The target is NADH dehydrogenase [ubiquinone] 1 beta subcomplex subunit 7 from Heterotrichida, possibly just one domain of it.

Target sequence: MDNNVIQKLHVEPYDFLFYTSPTIPYDFPKERLPKSLCEVSLLTVMKCYLDFPKQSEELLRAKACHSYSHEFNQCKRRRDMAIFNEIRDWEKDKFTGLKNENKEIYIKSLEEELNGLKNDFERIPASESTAEKRWRINADIMQTKWRIDYLKAMFT

Starting minibinder sequence: MKEELKRQFLAMLEMMEKDLMAELRELIKEKGPGGVSEEDVEKIINKYSRQFSQVLGSLISTAPEFADEAEKVVRRLFREMHELKERLLR

Predicted structure:
Amino acid sequence: MDNNVIQKLHVEPYDFLFYTSPTIPYDFPKERLPKSLCEVSLLTVMKCYLDFPKQSEELLRAKACHSYSHEFNQCKRRRDMAIFNEIRDWEKDKFTGLKNENKEIYIKSLEEELNGLKNDFERIPASESTAEKRWRINADIMQTKWRIDYLKAMFT
Amino acid sequence: MKEELKRQFLAMLEMMEKDLMAELRELIKEKGPGGVSEEDVEKIINKYSRQFSQVLGSLISTAPEFADEAEKVVRRLFREMHELKERLLR
């Protein structure tokens, strides 16, 4: 087993930057977002990477900065959950305030958006260069489907 | 804090671009002129394309007011990487 396998088990290059975050609906009130979006922890990770010697390997840099990456990732997970909950609560209040005919139109609009995302996913060929884009679109599909399912459960 | 984050993001992309160029130069050195395959170049380009997208995603979620500017920078980098790939494979 070579050194690349050992480093792969512990650290990936630029490891602090992964995982999709909530897609913020266009009309979502920005004042409902958390006041901190993990700016301090992200800045700390970036400063660690930028201060590392330039001739060093990417994996060594990521390994040296790993504790900062971990802190950012934990902050991000807590932040993203709070954002998901705020979006859910905001959309619930918006939806329950609609007349029933407009509730059906609202759900239909989300279903059309979901179908568009699914079509976009199917159009992008599976390859290493498209894997991240496909993963993000799939995350949007899952988030949109969850929103539809939640609203339909309330409507029925 | 937000302006400092923007500066660090741009510096990060510059460092990543330099890392990309260094990796490509090392590939050419190892394989020699004419020994570099399209698959070898695509593997490196695709790795950095994925990482540029991930850096962009983290910034957008953390400082959304910079999203448009950050996206323009990353789109330019994607075009430059595509042009570089084409040039290396001629």

All structures and binding effects described here were predicted rather than measured, so experiments might tell a different story.

## Mutant 1: S58L

S58, on the binder's second helix, lay against target L17 and was replaced with leucine. The mutant was predicted to bind worse, and the starting design remained the baseline. It gave no reliable pose from which to read new contacts, but leucine may simply have been too bulky for the space around the serine.

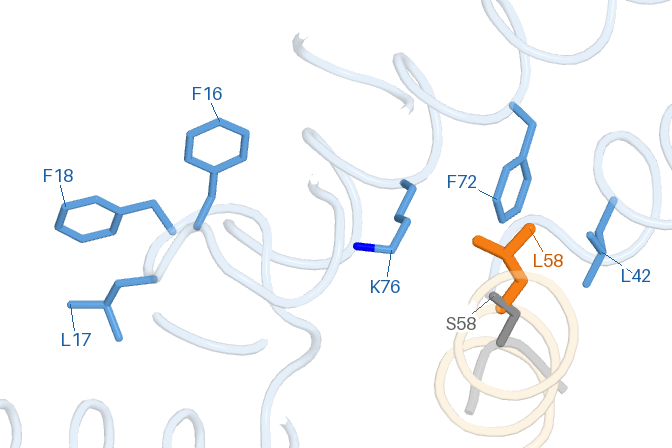
S58L is shown with the old side chain in gray, the new one in orange, and target residues including L17, L42 and F72 in blue. Each close-up shows one of several predicted models, with close polar atoms joined by dashes; only those that persist from model to model count as bonds in the text.

## Mutant 2: A11G + T62V

Binder A11, in helix 1, touched target L50, while binder T62, in helix 2, rested on target E39 and L42 and hydrogen-bonded to R79. The predicted effect of the pair was negative, and the binder could not be placed with confidence. Valine has threonine's shape without its hydroxyl, and glycine tends to loosen a helix, so either replacement could have been responsible.

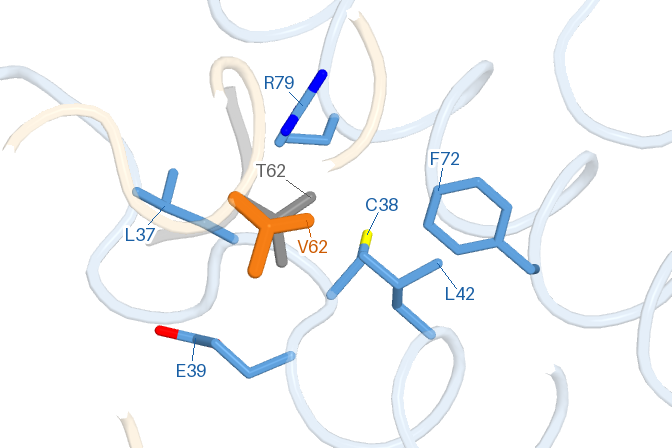
T62V is shown among target residues including E39, L42 and R79.

## Mutant 3: A11G

The glycine replacement was next made alone, removing the methyl group that met target L50. Predicted binding was essentially unchanged, and the baseline kept its alanine. G11 only grazed L50; elsewhere, binder Q51 gained a hydrogen bond to target E58, and binder M12 and Q51 lost contact with target Y14. The methyl appeared dispensable, which pointed to T62V, and perhaps its missing hydroxyl, as the liability in mutant 2.

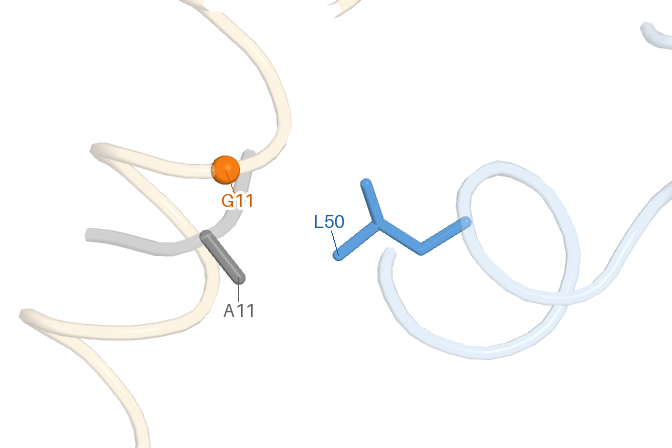
A11G is shown beside target L50.

## Mutant 4: L5Y + Q54E

In helix 1, binder L5 nestled against target E39, L42 and L43; in helix 2, binder Q54 lay on target L17 and F18. With both replaced, the design was predicted to bind far worse. No dependable pose emerged. Tyrosine may have crowded the leucine's site, or glutamate may have brought a charge too close to nonpolar side chains.

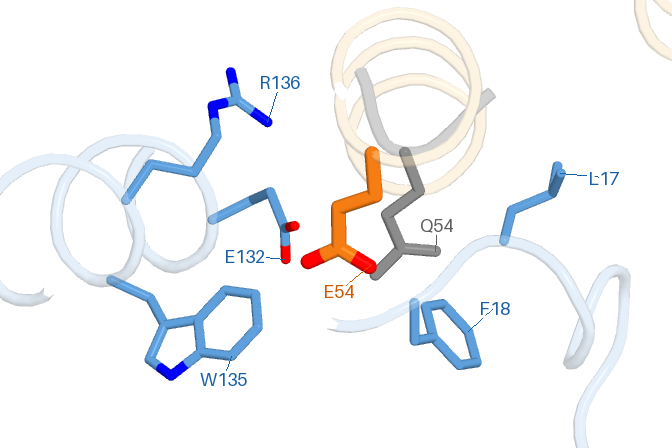
Q54E is overlaid on the baseline pose near target L17, F18 and E132.

## Mutant 5: L5I + M15W

Binder L5, next to target E39, L42 and L43, became isoleucine, and binder M15, which reached target Y14, Y49, L50 and R61, became tryptophan. The predicted effect was strongly negative, with no trustworthy model of the complex. A rigid indole might not fit where flexible methionine did, although isoleucine's branching near the backbone could also have disturbed the packing.

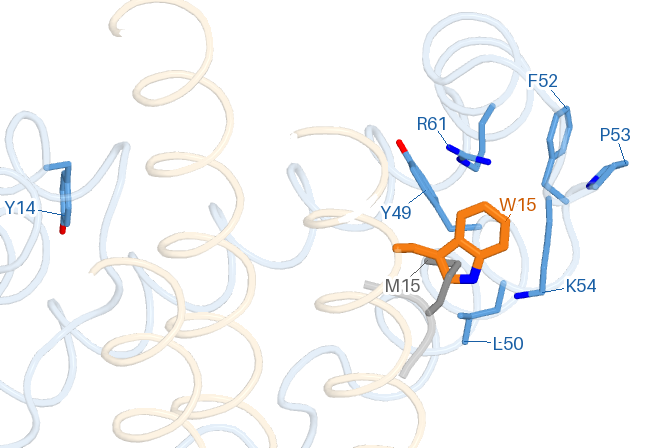
M15W is shown with target residues including Y14, Y49, L50 and R61.

## Mutant 6: K18E + K43E

Two binder lysines had their charge reversed: K18 in helix 1, which brushed target K54, and K43 in helix 2, which had no lasting target contact. This mutant was predicted to bind much worse. Its placement was uncertain, and the old contacts did not explain the loss. Altered electrostatics, within the binder or toward the target, were one possibility.

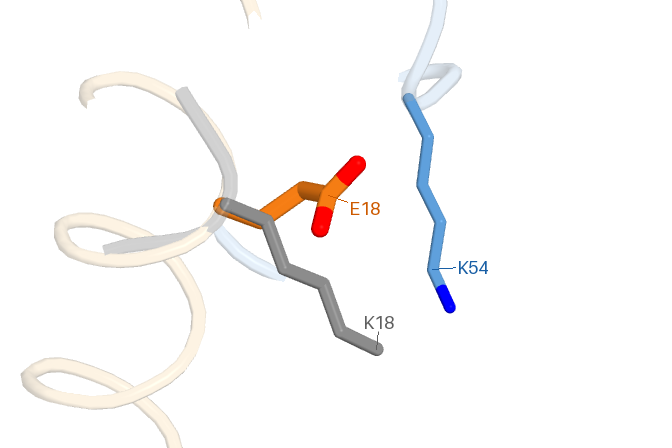
K18E is overlaid on the baseline pose beside target K54.

## Mutant 7: L5Y + M15E

Both replacements fell in binder helix 1, where L5 met target E39, L42 and L43, and M15 met target Y14, Y49, L50 and R61. Predicted binding was far worse, and no clear pose was found. Glutamate could in principle pair with R61, but probably suited the surrounding hydrocarbon poorly. L5Y had now featured in two large losses, though never alone.

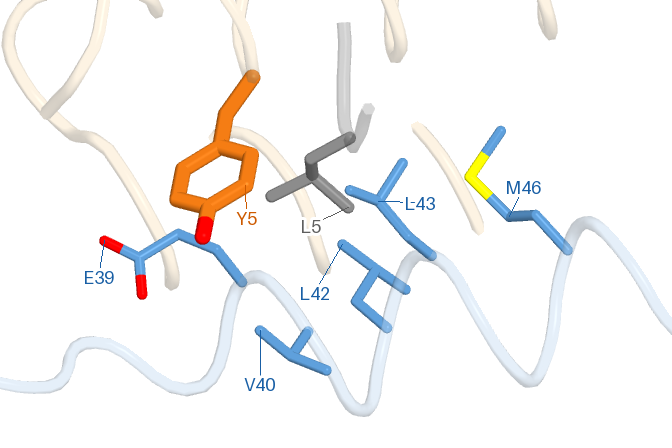
L5Y is shown with target E39, V40, L42, L43 and M46.

## Mutant 8: G57N + S58A

Of these neighbors in binder helix 2, G57 had no consistent target partner and S58 touched target L17. Together the replacements had a positive predicted effect, and the mutant became the baseline. N57 now reached target W135, while A58 settled against target L42 and F72. A small nonpolar side chain plausibly suited this hydrophobic spot better than polar serine or bulky leucine. Asparagine also added contact where glycine offered none, so the credit could not be assigned to either alone.

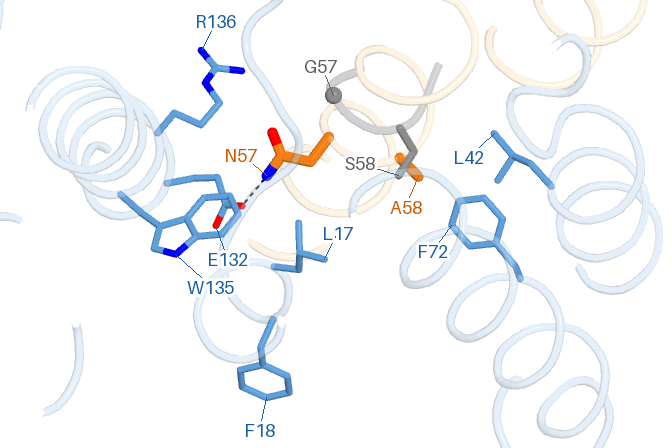
G57N and S58A are shown with target residues including L42, F72 and W135.

## Mutant 9: M15A + P64R

In the new baseline, binder M15 contacted target Y49, L50 and R61, and binder P64, in helix 3, skimmed target L37. Replacing both was predicted to make binding much worse. There was no reliable pose to inspect. Alanine probably fell short of the surface that methionine covered, but exchanging proline for arginine could also have changed how helix 3 began.

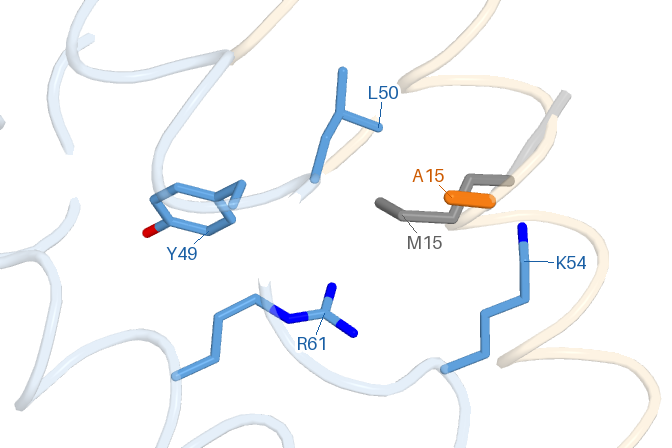
M15A is shown with target Y49, L50, K54 and R61.

## Mutant 10: F9L + R50Y

Binder F9, in helix 1, leaned on target M46, whereas binder R50, in helix 2, had no persistent target contact. The pair had a large negative predicted effect and left the binding mode unresolved. The contacts offered little explanation. Losing the phenyl ring may have disturbed the binder's own packing, or losing arginine may have reduced attraction to acidic target residues.

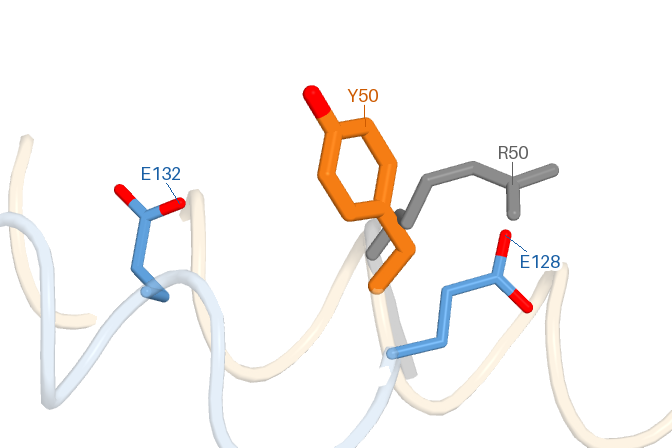
R50Y is overlaid on the baseline pose with target E128 and E132.

## Mutant 11: M16Y + S49R

Neither M16 in binder helix 1 nor S49 in helix 2 held a stable target contact in the baseline. The mutant was predicted to bind better, and both replacements were carried forward. Y16 lay against target E58 and hydrogen-bonded to it, while R49 reached target S129. Binder M12 gained contact with target L50, and binder F9 lost target M46. Target E58 also lost its salt bridge to binder K47 and its unfavorable proximity to binder E23. The larger side chains may have helped by extending the interface, though neither was tested separately.

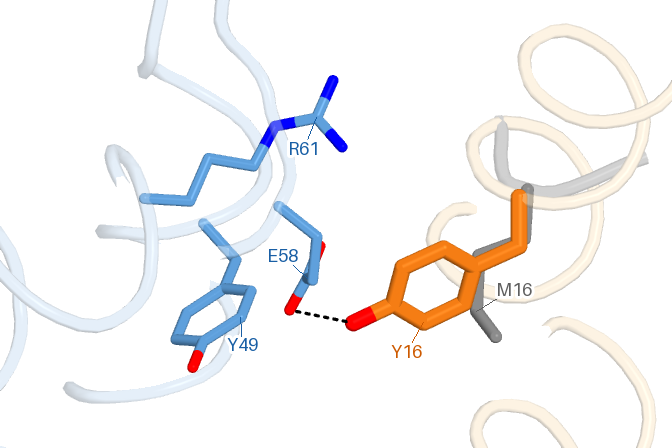
M16Y is shown with target Y49, E58 and R61.

## Mutant 12: Q51K

Binder Q51, in helix 2, made only glancing contact with target E58 before it became lysine. The predicted effect was strongly negative. No convincing pose supported the salt bridge one might have imagined, and the slight original contact did not explain the loss. Perhaps the site was too enclosed to accommodate a charge.

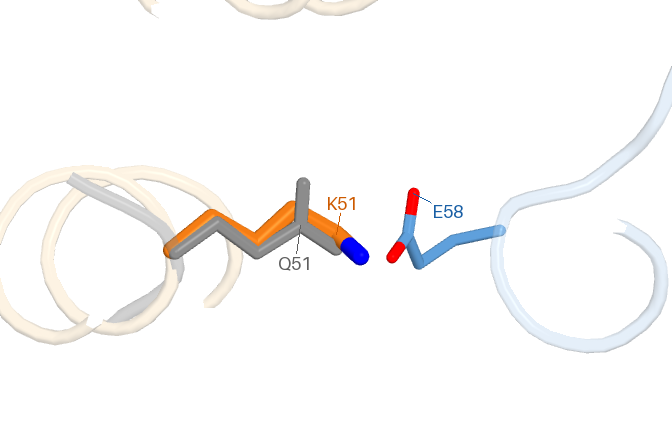
Q51K is overlaid on the baseline pose beside target E58.

## Mutant 13: I60R

Arginine replaced binder I60, a helix 2 residue just within reach of target R136. This design was predicted to bind far worse and could not be positioned reliably. The two arginines may have repelled each other, or the isoleucine may have been needed to hold the binder's helices together.

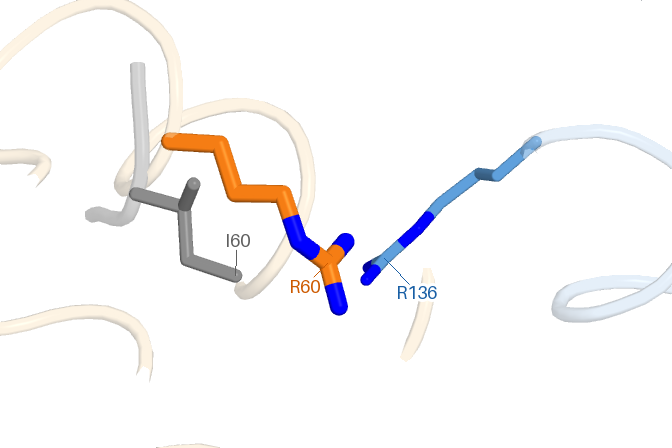
I60R is overlaid on the baseline pose beside target R136.

## Mutant 14: A22L + E71K

Binder A22, in helix 1, had no regular target partner, while binder E71, in helix 3, formed a salt bridge with target R136. Predicted binding became much worse with the two replacements, and the pose was uncertain. Turning an attraction to R136 into a repulsion was the simplest interpretation, although a contribution from A22L could not be excluded.

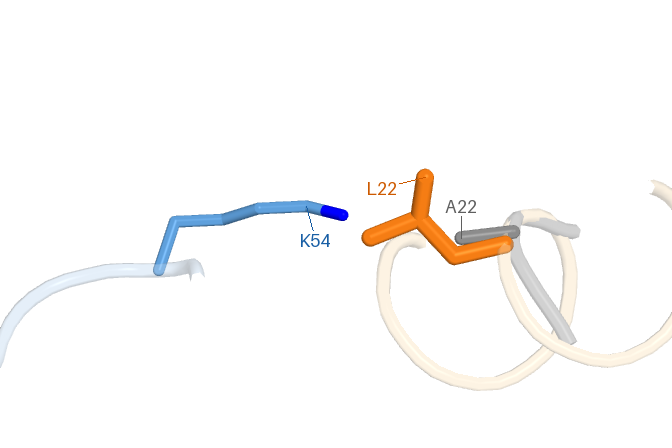
A22L is overlaid on the baseline pose with target K54.

## Mutant 15: A58W + T62F

Two aromatic side chains entered binder helix 2. A58 had fitted against target F16, L42 and F72, and binder T62 had touched target E39 and L42 while hydrogen-bonding to R79. A large negative effect was predicted, with no credible pose. Overcrowding seemed likely, and phenylalanine also lacked threonine's hydroxyl. Those readings agreed with the earlier losses involving S58L and T62V, respectively.

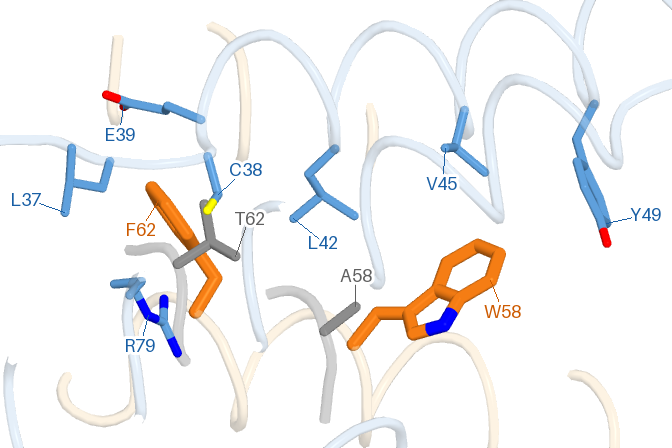
A58W and T62F are shown with target residues including E39, L42, Y49 and R79.

## Mutant 16: E4F

Near the start of helix 1, binder E4 rested against target L43 and was changed to phenylalanine. The mutant was predicted to bind much worse, and no firm pose was obtained. The contact with leucine did not account for this, since a nonpolar ring might have suited it. The glutamate may instead have mattered for its charge, with target K47 close by.

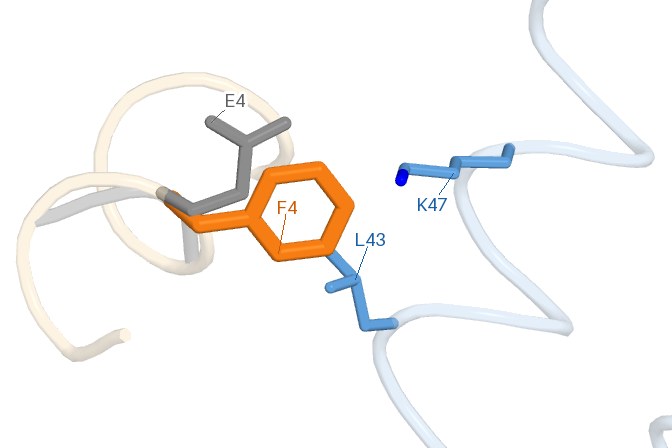
E4F is overlaid on the baseline pose with target L43 and K47.

## Mutant 17: D19E

Binder D19, in helix 1, formed a salt bridge with target R61; glutamate lengthened it by one methylene. The predicted effect was positive, and this became the baseline. E19 kept the salt bridge, although it and binder E23 now lay near the like charge of target E58. Binder K47 gained packing against target Y14 and E58, while binder Y16 lost its hydrogen bond to E58. Better reach toward R61, or glutamate's greater preference for helices, may have outweighed those costs.

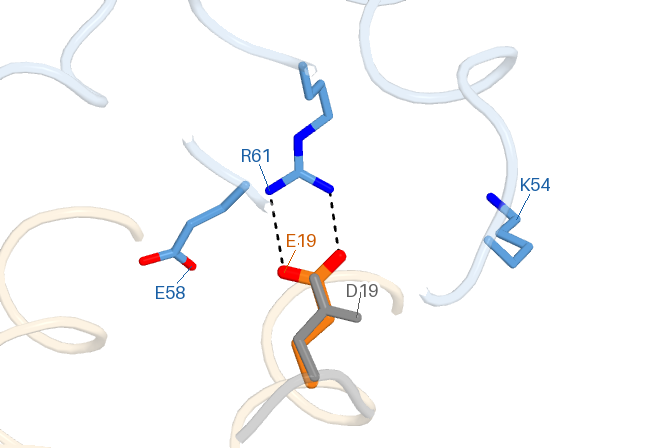
D19E is shown with target K54, E58 and R61.

## Mutant 18: A11S + Y16V

Binder A11 still touched target L50, while binder Y16 now only skirted target F16, Y49 and R61. With both replaced, predicted binding was far worse, so the baseline stood. S11 kept the L50 contact, but V16 had no stable target partner. Binder K47 lost target Y14, and binder R50 lost both its packing against target E12 and its hydrogen bond to the backbone of target H10. Since position 11 had tolerated glycine, Y16V was the likelier cause, though it was not isolated. Tyrosine's bulk may have supported neighboring contacts indirectly.

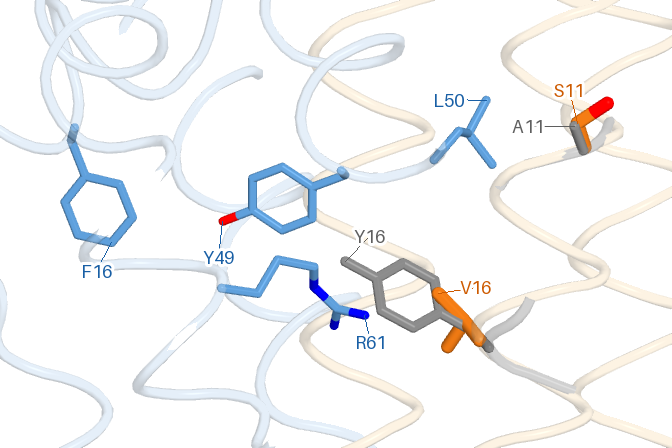
A11S and Y16V are shown with target F16, Y49, L50 and R61.

## The final design

The best design was mutant 17, which carried M16Y + D19E + S49R + G57N + S58A and was predicted to bind far better than the start, with a confidently modelled interface.

Final sequence: MKEELKRQFLAMLEMYEKELMAELRELIKEKGPGGVSEEDVEKIINKYRRQFSQVLNALISTAPEFADEAEKVVRRLFREMHELKERLLR

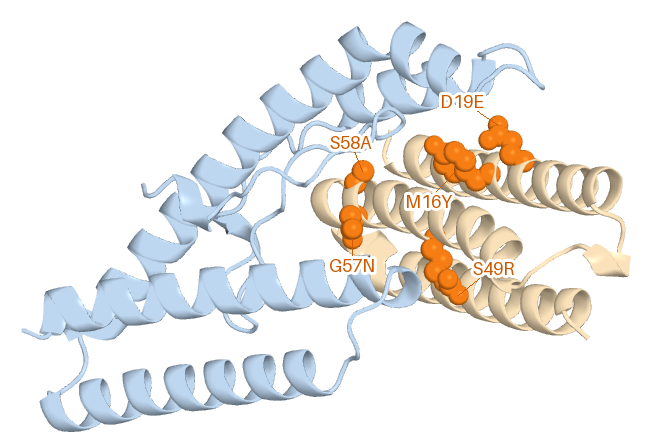
The final complex is shown with the target in pale blue, the binder in pale orange, and side chains that differ from the start as orange spheres.

## What this target wants from a binder

Along binder helix 1, the predictions favored L5, Q8, M12 and M15 covering the target's hydrophobic stretch of L42, L43, M46, Y49 and L50. Acidic binder residues flanked this strip, with E4 pairing with target K47 and E19 with target R61. Glutamate was preferred to aspartate at binder position 19, and tyrosine at 16 appeared worth keeping despite little direct contact.

Along helix 2, they favored a small nonpolar residue at 58 against target F16, L42 and F72, and a hydroxyl at 62 for target R79. In the final model, binder S61 also hydrogen-bonded to R79, while binder R50 and Q54 held the target loop through D15 and the backbones of H10 and F16. Binder R49 and N57 each arrived in a favorable pair, and helix 3 contributed the salt bridge from E71 to target R136.

The clearest things to avoid in the binder were phenylalanine at 4, lysine at 51 and arginine at 60, each predicted to be very damaging alone. On the less certain evidence of paired replacements, the predictions also disfavored changing L5, M15 or T62 and reversing the charges of K18, K43 or E71. Bulk at position 58 fared poorly both alone and in combination.